User: A loop tryptophan sits at this site on the bacterial NAD(P)H-dependent oxidoreductase subunit E. How does an 81-residue minibinder meet the surface around it?

Target: MSETIAFKPESLEQVHKIIARYPEGRQKSALLPVLHLAQKEFGGWLDVPVMDYVAELLSIKPIEVYEVATFYTMFNMKPVGKYVLEVCRTGPCMVRGSEKILDHIRTKLNIKDGQTTEDGMFTLKPAECLGACGYAPMLQLGKFYHENLTIEKVDEILELCREGQVALD

Starting binder: SRAFREIEAAMGSLNRFIAALLLHVRLLARRDPESMFVRNLLAHIRQTKREFESGKISKNQARRAMELHFELYRRYVLAQQ

Computed backbone of the complex, before any changes:
Amino acid sequence: MSETIAFKPESLEQVHKIIARYPEGRQKSALLPVLHLAQKEFGGWLDVPVMDYVAELLSIKPIEVYEVATFYTMFNMKPVGKYVLEVCRTGPCMVRGSEKILDHIRTKLNIKDGQTTEDGMFTLKPAECLGACGYAPMLQLGKFYHENLTIEKVDEILELCREGQVALD
Amino acid sequence: SRAFREIEAAMGSLNRFIAALLLHVRLLARRDPESMFVRNLLAHIRQTKREFESGKISKNQARRAMELHFELYRRYVLAQQ
């Protein structure tokens, strides 16, 4: 099992671009977006080694990272399922039927929002704008968007996940 | 420290682990009443306890969350010396 925490090269490039937006001594301003990237890359939640790595990248104290990570509900402070279904629920997405998708997933997987299935396979996470509301209803799995969802497409996606055939990076 | 050893001794039982960590984080909150971090940590522990007791999270999920809460507690305490 790997003990080394490091962003993949393409992700690290994104991190450096985010950090570069802020002047020297202001790297803490990049904390929210960098934590978002770290959460997506490192298993969907923020364990202490991940938070320590982010602190090192931003040249800030680890306690400053912990304060932010524990304050904002968008950060997962406990393990999540293998496939985290991030379903858009912003106003435009809800108009296009995201609530029907959410209800279907809740029923199909027998879980509530934020919960993980008993087998550890799926976590349902309603999400604010994913930046692609024109393709709603939509969900994100890892780095990939699944757009123009129907009930039937959701069932297919869930089956492919159980078969190990859905990419997360 | 004595607090770390007491919490570690309780880790074999999830309910005792929760109780031990909650006790020591409450004591820490009394010493550092201005700390937003300690307040947030206490809230997370209480939430984990409620979710576990109500069956909203599994025993394994609760244990993993509590281990993270304990490590955060350790890191905070060690940083204060």

Expert: Mainly through its third and fourth helices, with the fourth lying against that tryptophan, target Trp45. Every structure and outcome here is predicted by computation, and none is measured. Each step is compared with the parent, the best design so far.

User: What do p.Phe37Leu and p.Gln61Lys do together?

Expert: Binder Phe37, in helix 3, rests on target Ile63, Tyr66 and Glu67, while Gln61, in helix 4, hydrogen-bonds to target Thr116. The pair scores below the parent. No reliable pose emerges; the lost ring or the lost amide could be responsible.

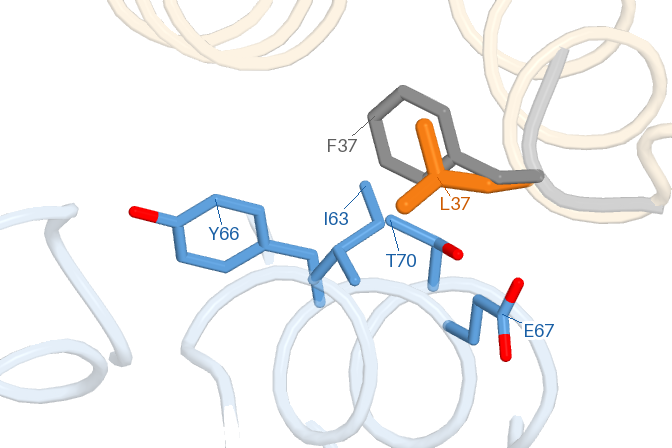
Mutation p.Phe37Leu is overlaid on the parent's pose, with the old side chain gray, the new one orange, and target Ile63, Tyr66, Glu67 and Thr70 blue. Only one of the repeated predictions is pictured each time, with dashes for its possible hydrogen bonds; some don't hold up in repeat predictions, and the text doesn't count them.

User: And p.Glu71Asp?

Expert: Binder Glu71, in helix 4, lies against target Val48. Predicted affinity decreases. The variant's placement is uncertain, but aspartate keeps the charge and is one carbon shorter, so reach may matter.

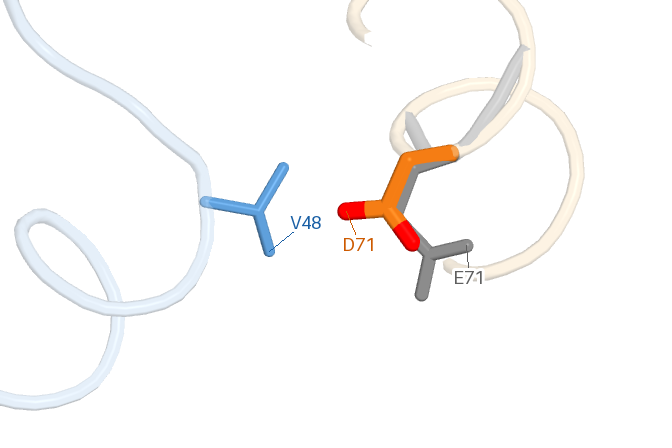
Mutation p.Glu71Asp is overlaid on the parent's pose beside target Val48.

User: What about p.Asn40Gln with p.Leu68Met?

Expert: Binder Asn40, in helix 3, touches target Phe71, and Leu68, in helix 4, touches target Trp45 and Met77. This step scores below the parent and gives no dependable pose. Both replacements are longer and may fit less well, though their effects cannot be separated.

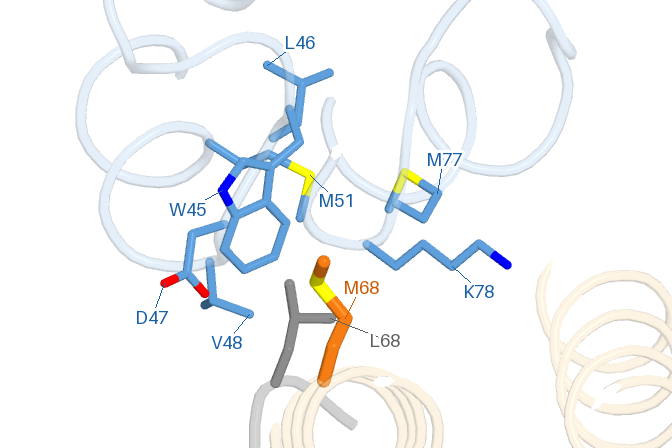
Mutation p.Leu68Met is shown near target Trp45, Val48 and Met77.

User: How does p.Leu68Asn fare?

Expert: It replaces the same leucine, against target Trp45 and Met77, with a polar amide. Predicted affinity increases greatly, and this becomes the parent. Binder Asn68 touches target Trp45 and Asp47 and hydrogen-bonds to the backbone of Val48. This loop probably suits a compact side chain that can pair with its backbone, which leucine's cannot.

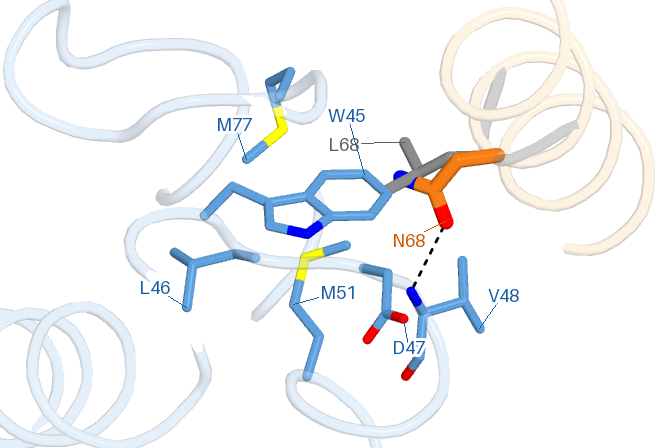
Mutation p.Leu68Asn appears near target Trp45, Asp47 and Val48, with the old binder overlaid on the new pose.

User: What happens with p.Lys56Leu?

Expert: Lys56, in a binder loop, has no lasting contact with the target. The variant scores about level with the parent and is not kept. Leucine reaches target Gln115, a contact that apparently adds little.

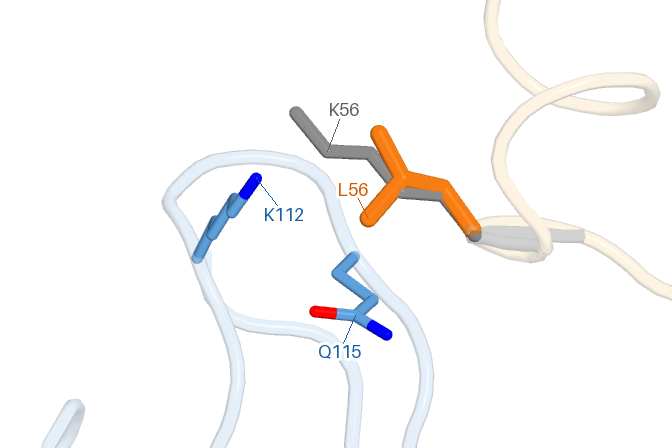
Mutation p.Lys56Leu appears near target Lys112 and Gln115, with the old binder overlaid on the new pose.

User: And p.His44Arg?

Expert: Binder His44, in helix 3, sits against target Thr70 and Met77 and hydrogen-bonds to the Thr70 backbone. Predicted affinity decreases. Yet arginine keeps those contacts and adds bonds to the backbone of target Ala69, Tyr72 and Phe75, while binder Asn68 gains one to the backbone of target Leu46. The contacts do not explain the decline; confining a long, charged side chain may cost more than the bonds return.

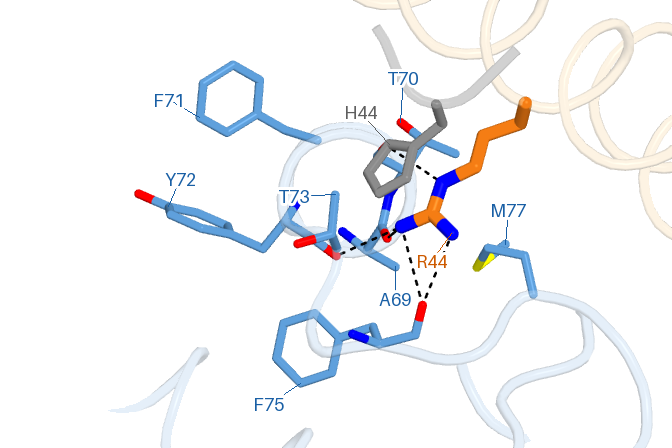
Mutation p.His44Arg is shown among target Ala69, Thr70, Tyr72, Phe75 and Met77.

User: What about p.His44Val with p.Lys56Leu?

Expert: In the parent, His44 meets target Thr70 and Met77, and Lys56 has no regular partner. The combination scores above the parent, so both mutations carry forward. Val44 still touches Thr70 and Met77, Leu56 meets target Gly114, and binder Asn40 gains hydrogen bonds to target Thr70 and the Glu67 backbone. Since p.Lys56Leu alone changes little, valine is the likelier contributor, perhaps by letting helix 3 settle closer, though the two may cooperate.

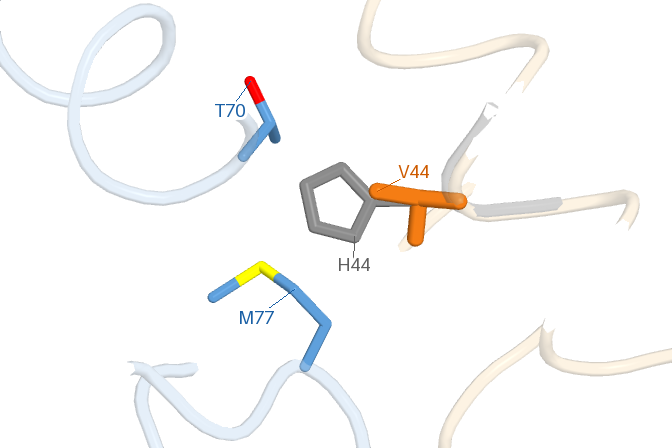
Mutation p.His44Val appears beside target Thr70 and Met77, with the old binder overlaid on the new pose.

User: How do p.Asn40Ala and p.Val44Arg fare together?

Expert: Binder Asn40 bonds to target Glu67 and Thr70 and touches Phe71; Val44 rests on target Thr70 and Met77. Predicted affinity decreases sharply. Ala40 retains only contact with Thr70, and binder Leu56 leaves target Gly114. Arg44 and Asn68 make the extra backbone bonds seen with p.His44Arg, and binder Phe37 reaches Thr70. These gains apparently cannot offset losing the amide and accommodating arginine.

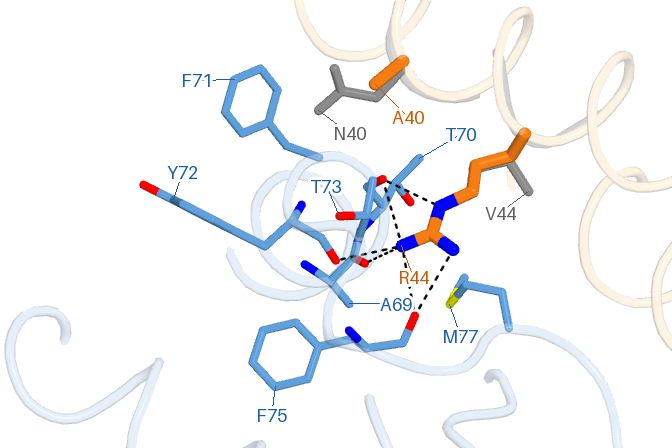
Mutations p.Val44Arg and p.Asn40Ala are shown near target Thr70, Phe71 and Met77.

User: And p.Gln61Leu with p.Arg75Glu?

Expert: Binder Gln61 hydrogen-bonds to target Thr116 and the Pro79 backbone. Arg75, also in helix 4, forms a salt bridge with target Asp52 and both touches and bonds to Tyr66. The variant scores far below the parent and cannot be placed reliably. Leucine's side chain cannot hydrogen-bond, and glutamate may repel Asp52, so either could contribute.

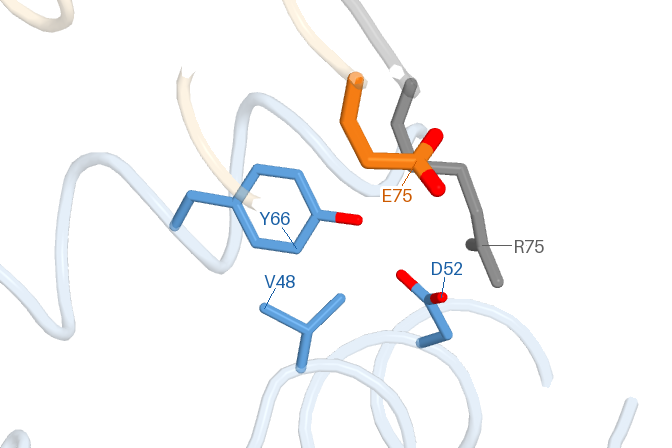
Mutation p.Arg75Glu is shown with target Val48, Asp52 and Tyr66.

User: What does p.Asn40Ala do alone?

Expert: It removes the amide that bonds to target Glu67 and Thr70 and touches Phe71. Predicted affinity decreases. Ala40 touches only Thr70, binder Val44 loses that residue, and binder Met36 picks up target Phe71. The asparagine's bonds therefore seem useful, and the steeper fall when p.Val44Arg is included suggests arginine carries its own cost.

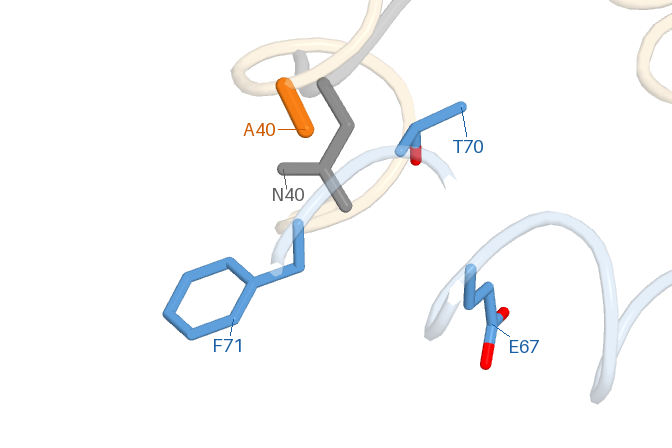
Mutation p.Asn40Ala is shown with target Glu67, Thr70 and Phe71.

User: What about p.Asn68Met with p.Glu71His?

Expert: Binder Asn68 touches target Trp45 and Asp47 and bonds to the backbone of Val48, which binder Glu71 also contacts. There is a large decrease in predicted affinity, with no trustworthy pose. Losing the backbone bond is a plausible cause, but histidine may share the blame.

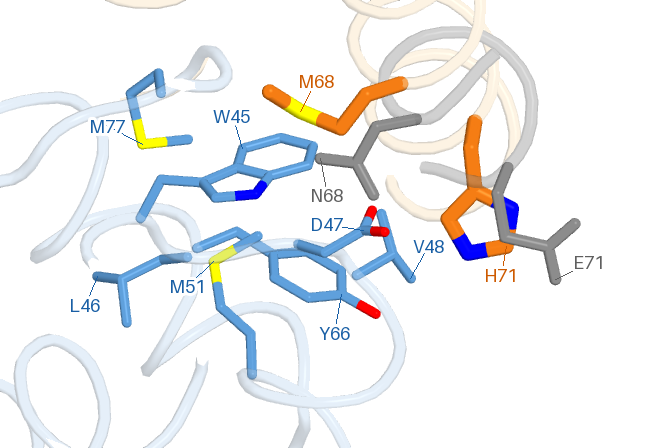
Mutations p.Asn68Met and p.Glu71His are shown near target Trp45, Asp47 and Val48.

User: And p.Leu56Arg?

Expert: Binder Leu56 lies against target Gly114. With arginine, the design scores below the parent. The new side chain only grazes target Gln115 and Thr116, suggesting that in this parent leucine fits the loop better than a long, charged residue.

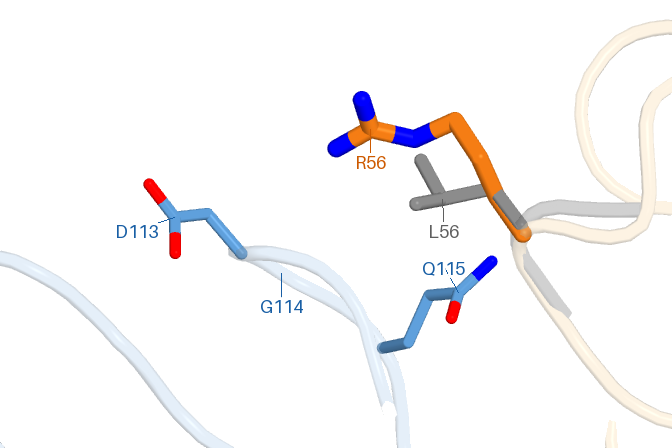
Mutation p.Leu56Arg is shown beside target Asp113, Gly114 and Gln115.

User: How does p.Ala79Glu fare?

Expert: Binder Ala79, near the end of helix 4, has no consistent target partner. Predicted affinity is essentially unchanged, and the parent stays. Glutamate brushes target Lys61 while binder Leu72 loses target Met51; the opposite charges may meet too loosely to help.

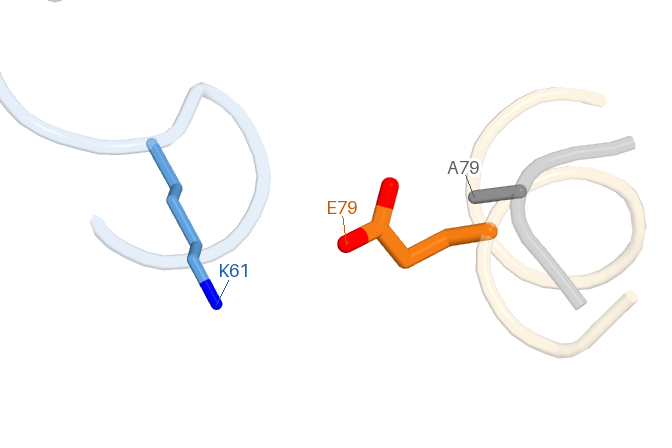
Mutation p.Ala79Glu is shown near target Lys61.

User: What happens with p.Glu71Lys and p.Arg75Glu?

Expert: Binder Glu71 touches target Val48, and Arg75 engages target Asp52 and Tyr66. The double charge reversal scores far below the parent. Its pose is uncertain. Repulsion from Asp52 would fit both steps containing p.Arg75Glu, although neither isolates it.

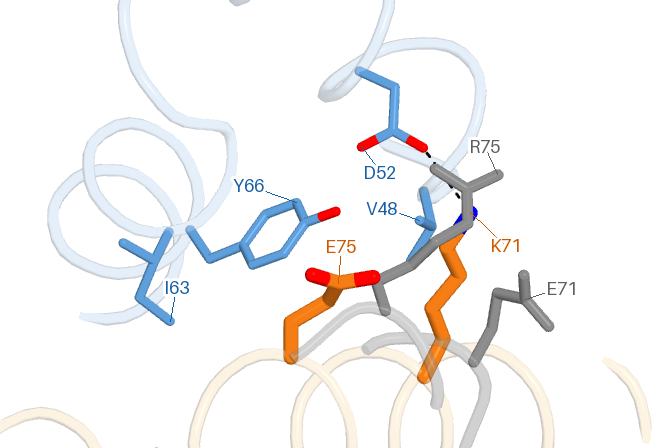
Mutations p.Arg75Glu and p.Glu71Lys are shown with target Val48, Asp52, Ile63 and Tyr66.

User: And p.Met36Glu with p.Asn40Ala?

Expert: Binder Met36, in helix 3, makes no persistent contact, whereas Asn40 bonds to target Glu67 and Thr70. Predicted affinity decreases. Glu36 just skims target Phe71, and Ala40 touches only Thr70. The result resembles p.Asn40Ala alone, so the missing amide may account for it.

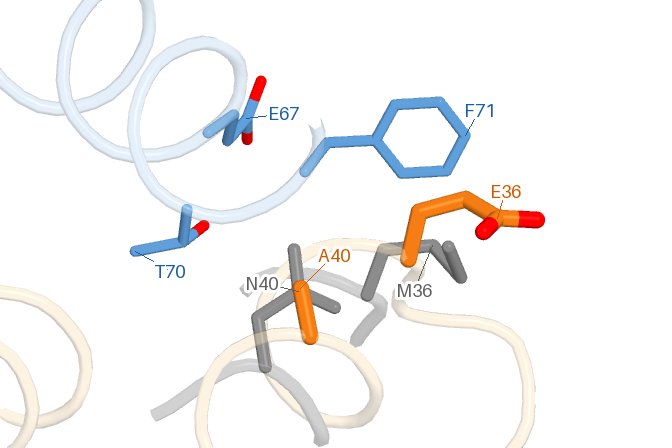
Mutations p.Asn40Ala and p.Met36Glu are shown with target Glu67, Thr70 and Phe71.

User: What about p.Asn15Pro?

Expert: Binder Asn15 lies in helix 2, away from the interface. The variant roughly ties with the parent and is not adopted. Proline makes no contact either, which probably explains the tie, although it often disrupts helices.

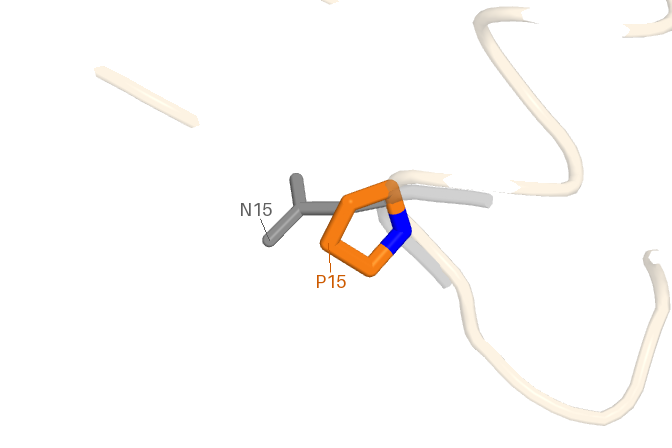
Mutation p.Asn15Pro is shown with no target residue close enough to draw.

User: How do p.Gln61His and p.Arg64Lys fare?

Expert: Binder Gln61 bonds to target Pro79 and Thr116, and Arg64, a turn along helix 4, rests on Pro79. Predicted affinity holds about steady, so the parent remains. Both new residues touch Pro79, but the glutamine's bonds disappear, as does binder Leu56's contact with target Gly114. This region seems to tolerate some rearrangement.

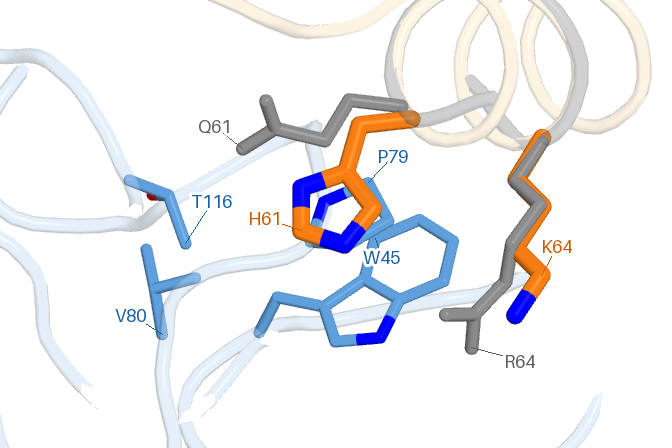
Mutations p.Gln61His and p.Arg64Lys are shown near target Trp45, Pro79, Val80 and Thr116.

User: And p.Leu78Glu?

Expert: Binder Leu78, in helix 4, has no stable target contact. This step scores about the same as the parent and is not kept. Glutamate also finds no partner, so its charge is probably too distant to matter.

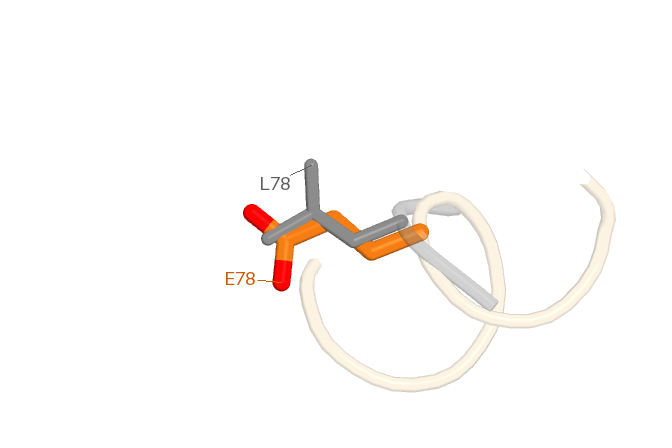
Mutation p.Leu78Glu is shown with no target residue within drawing range.

User: Which design is best overall?

Expert: The one carrying p.His44Val, p.Lys56Leu and p.Leu68Asn. It scores far above the start, and its interface is predicted with confidence.

Final binder: SRAFREIEAAMGSLNRFIAALLLHVRLLARRDPESMFVRNLLAVIRQTKREFESGLISKNQARRAMENHFELYRRYVLAQQ

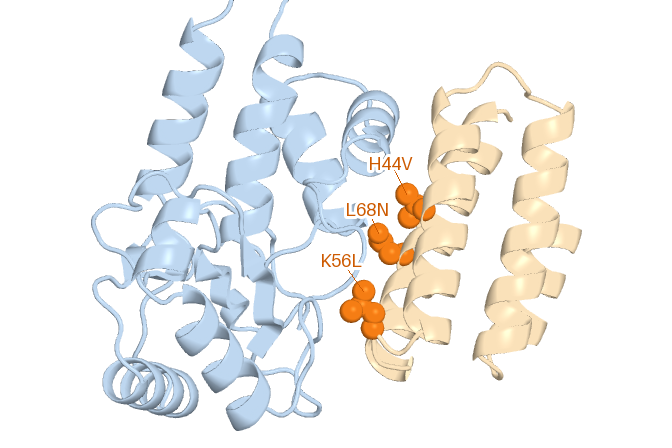
The whole final complex shows the target in pale blue and the binder in pale orange, with side chains that differ from the start as orange spheres.

User: What does this target want from a binder?

Expert: The predictions favor compact side chains, with amides where they can bond to the target's backbone. The clearest case is binder Asn68, beside target Trp45 and bonded to Val48, followed by binder Asn40 at target Glu67 and Thr70. They also favor a small hydrophobic residue at binder position 44, with leucine at 56.

Binder Phe37 and Leu72 supply hydrophobic contact around target Tyr66, binder Glu71 reaches target Val48, and binder Arg75 and Glu51 pair with target Asp52 and Lys78, respectively. Support for Phe37 and Arg75 comes from paired mutations, and for Leu72 and Glu51 only from the modelled contacts.

The predictions argue against arginine at binder position 44 or 56, alanine at 40, aspartate at 71 and, less directly, methionine at 68 or a negative charge at 75. Extra hydrogen bonds alone do not ensure higher predicted affinity; the side chain making them apparently has to suit the space as well.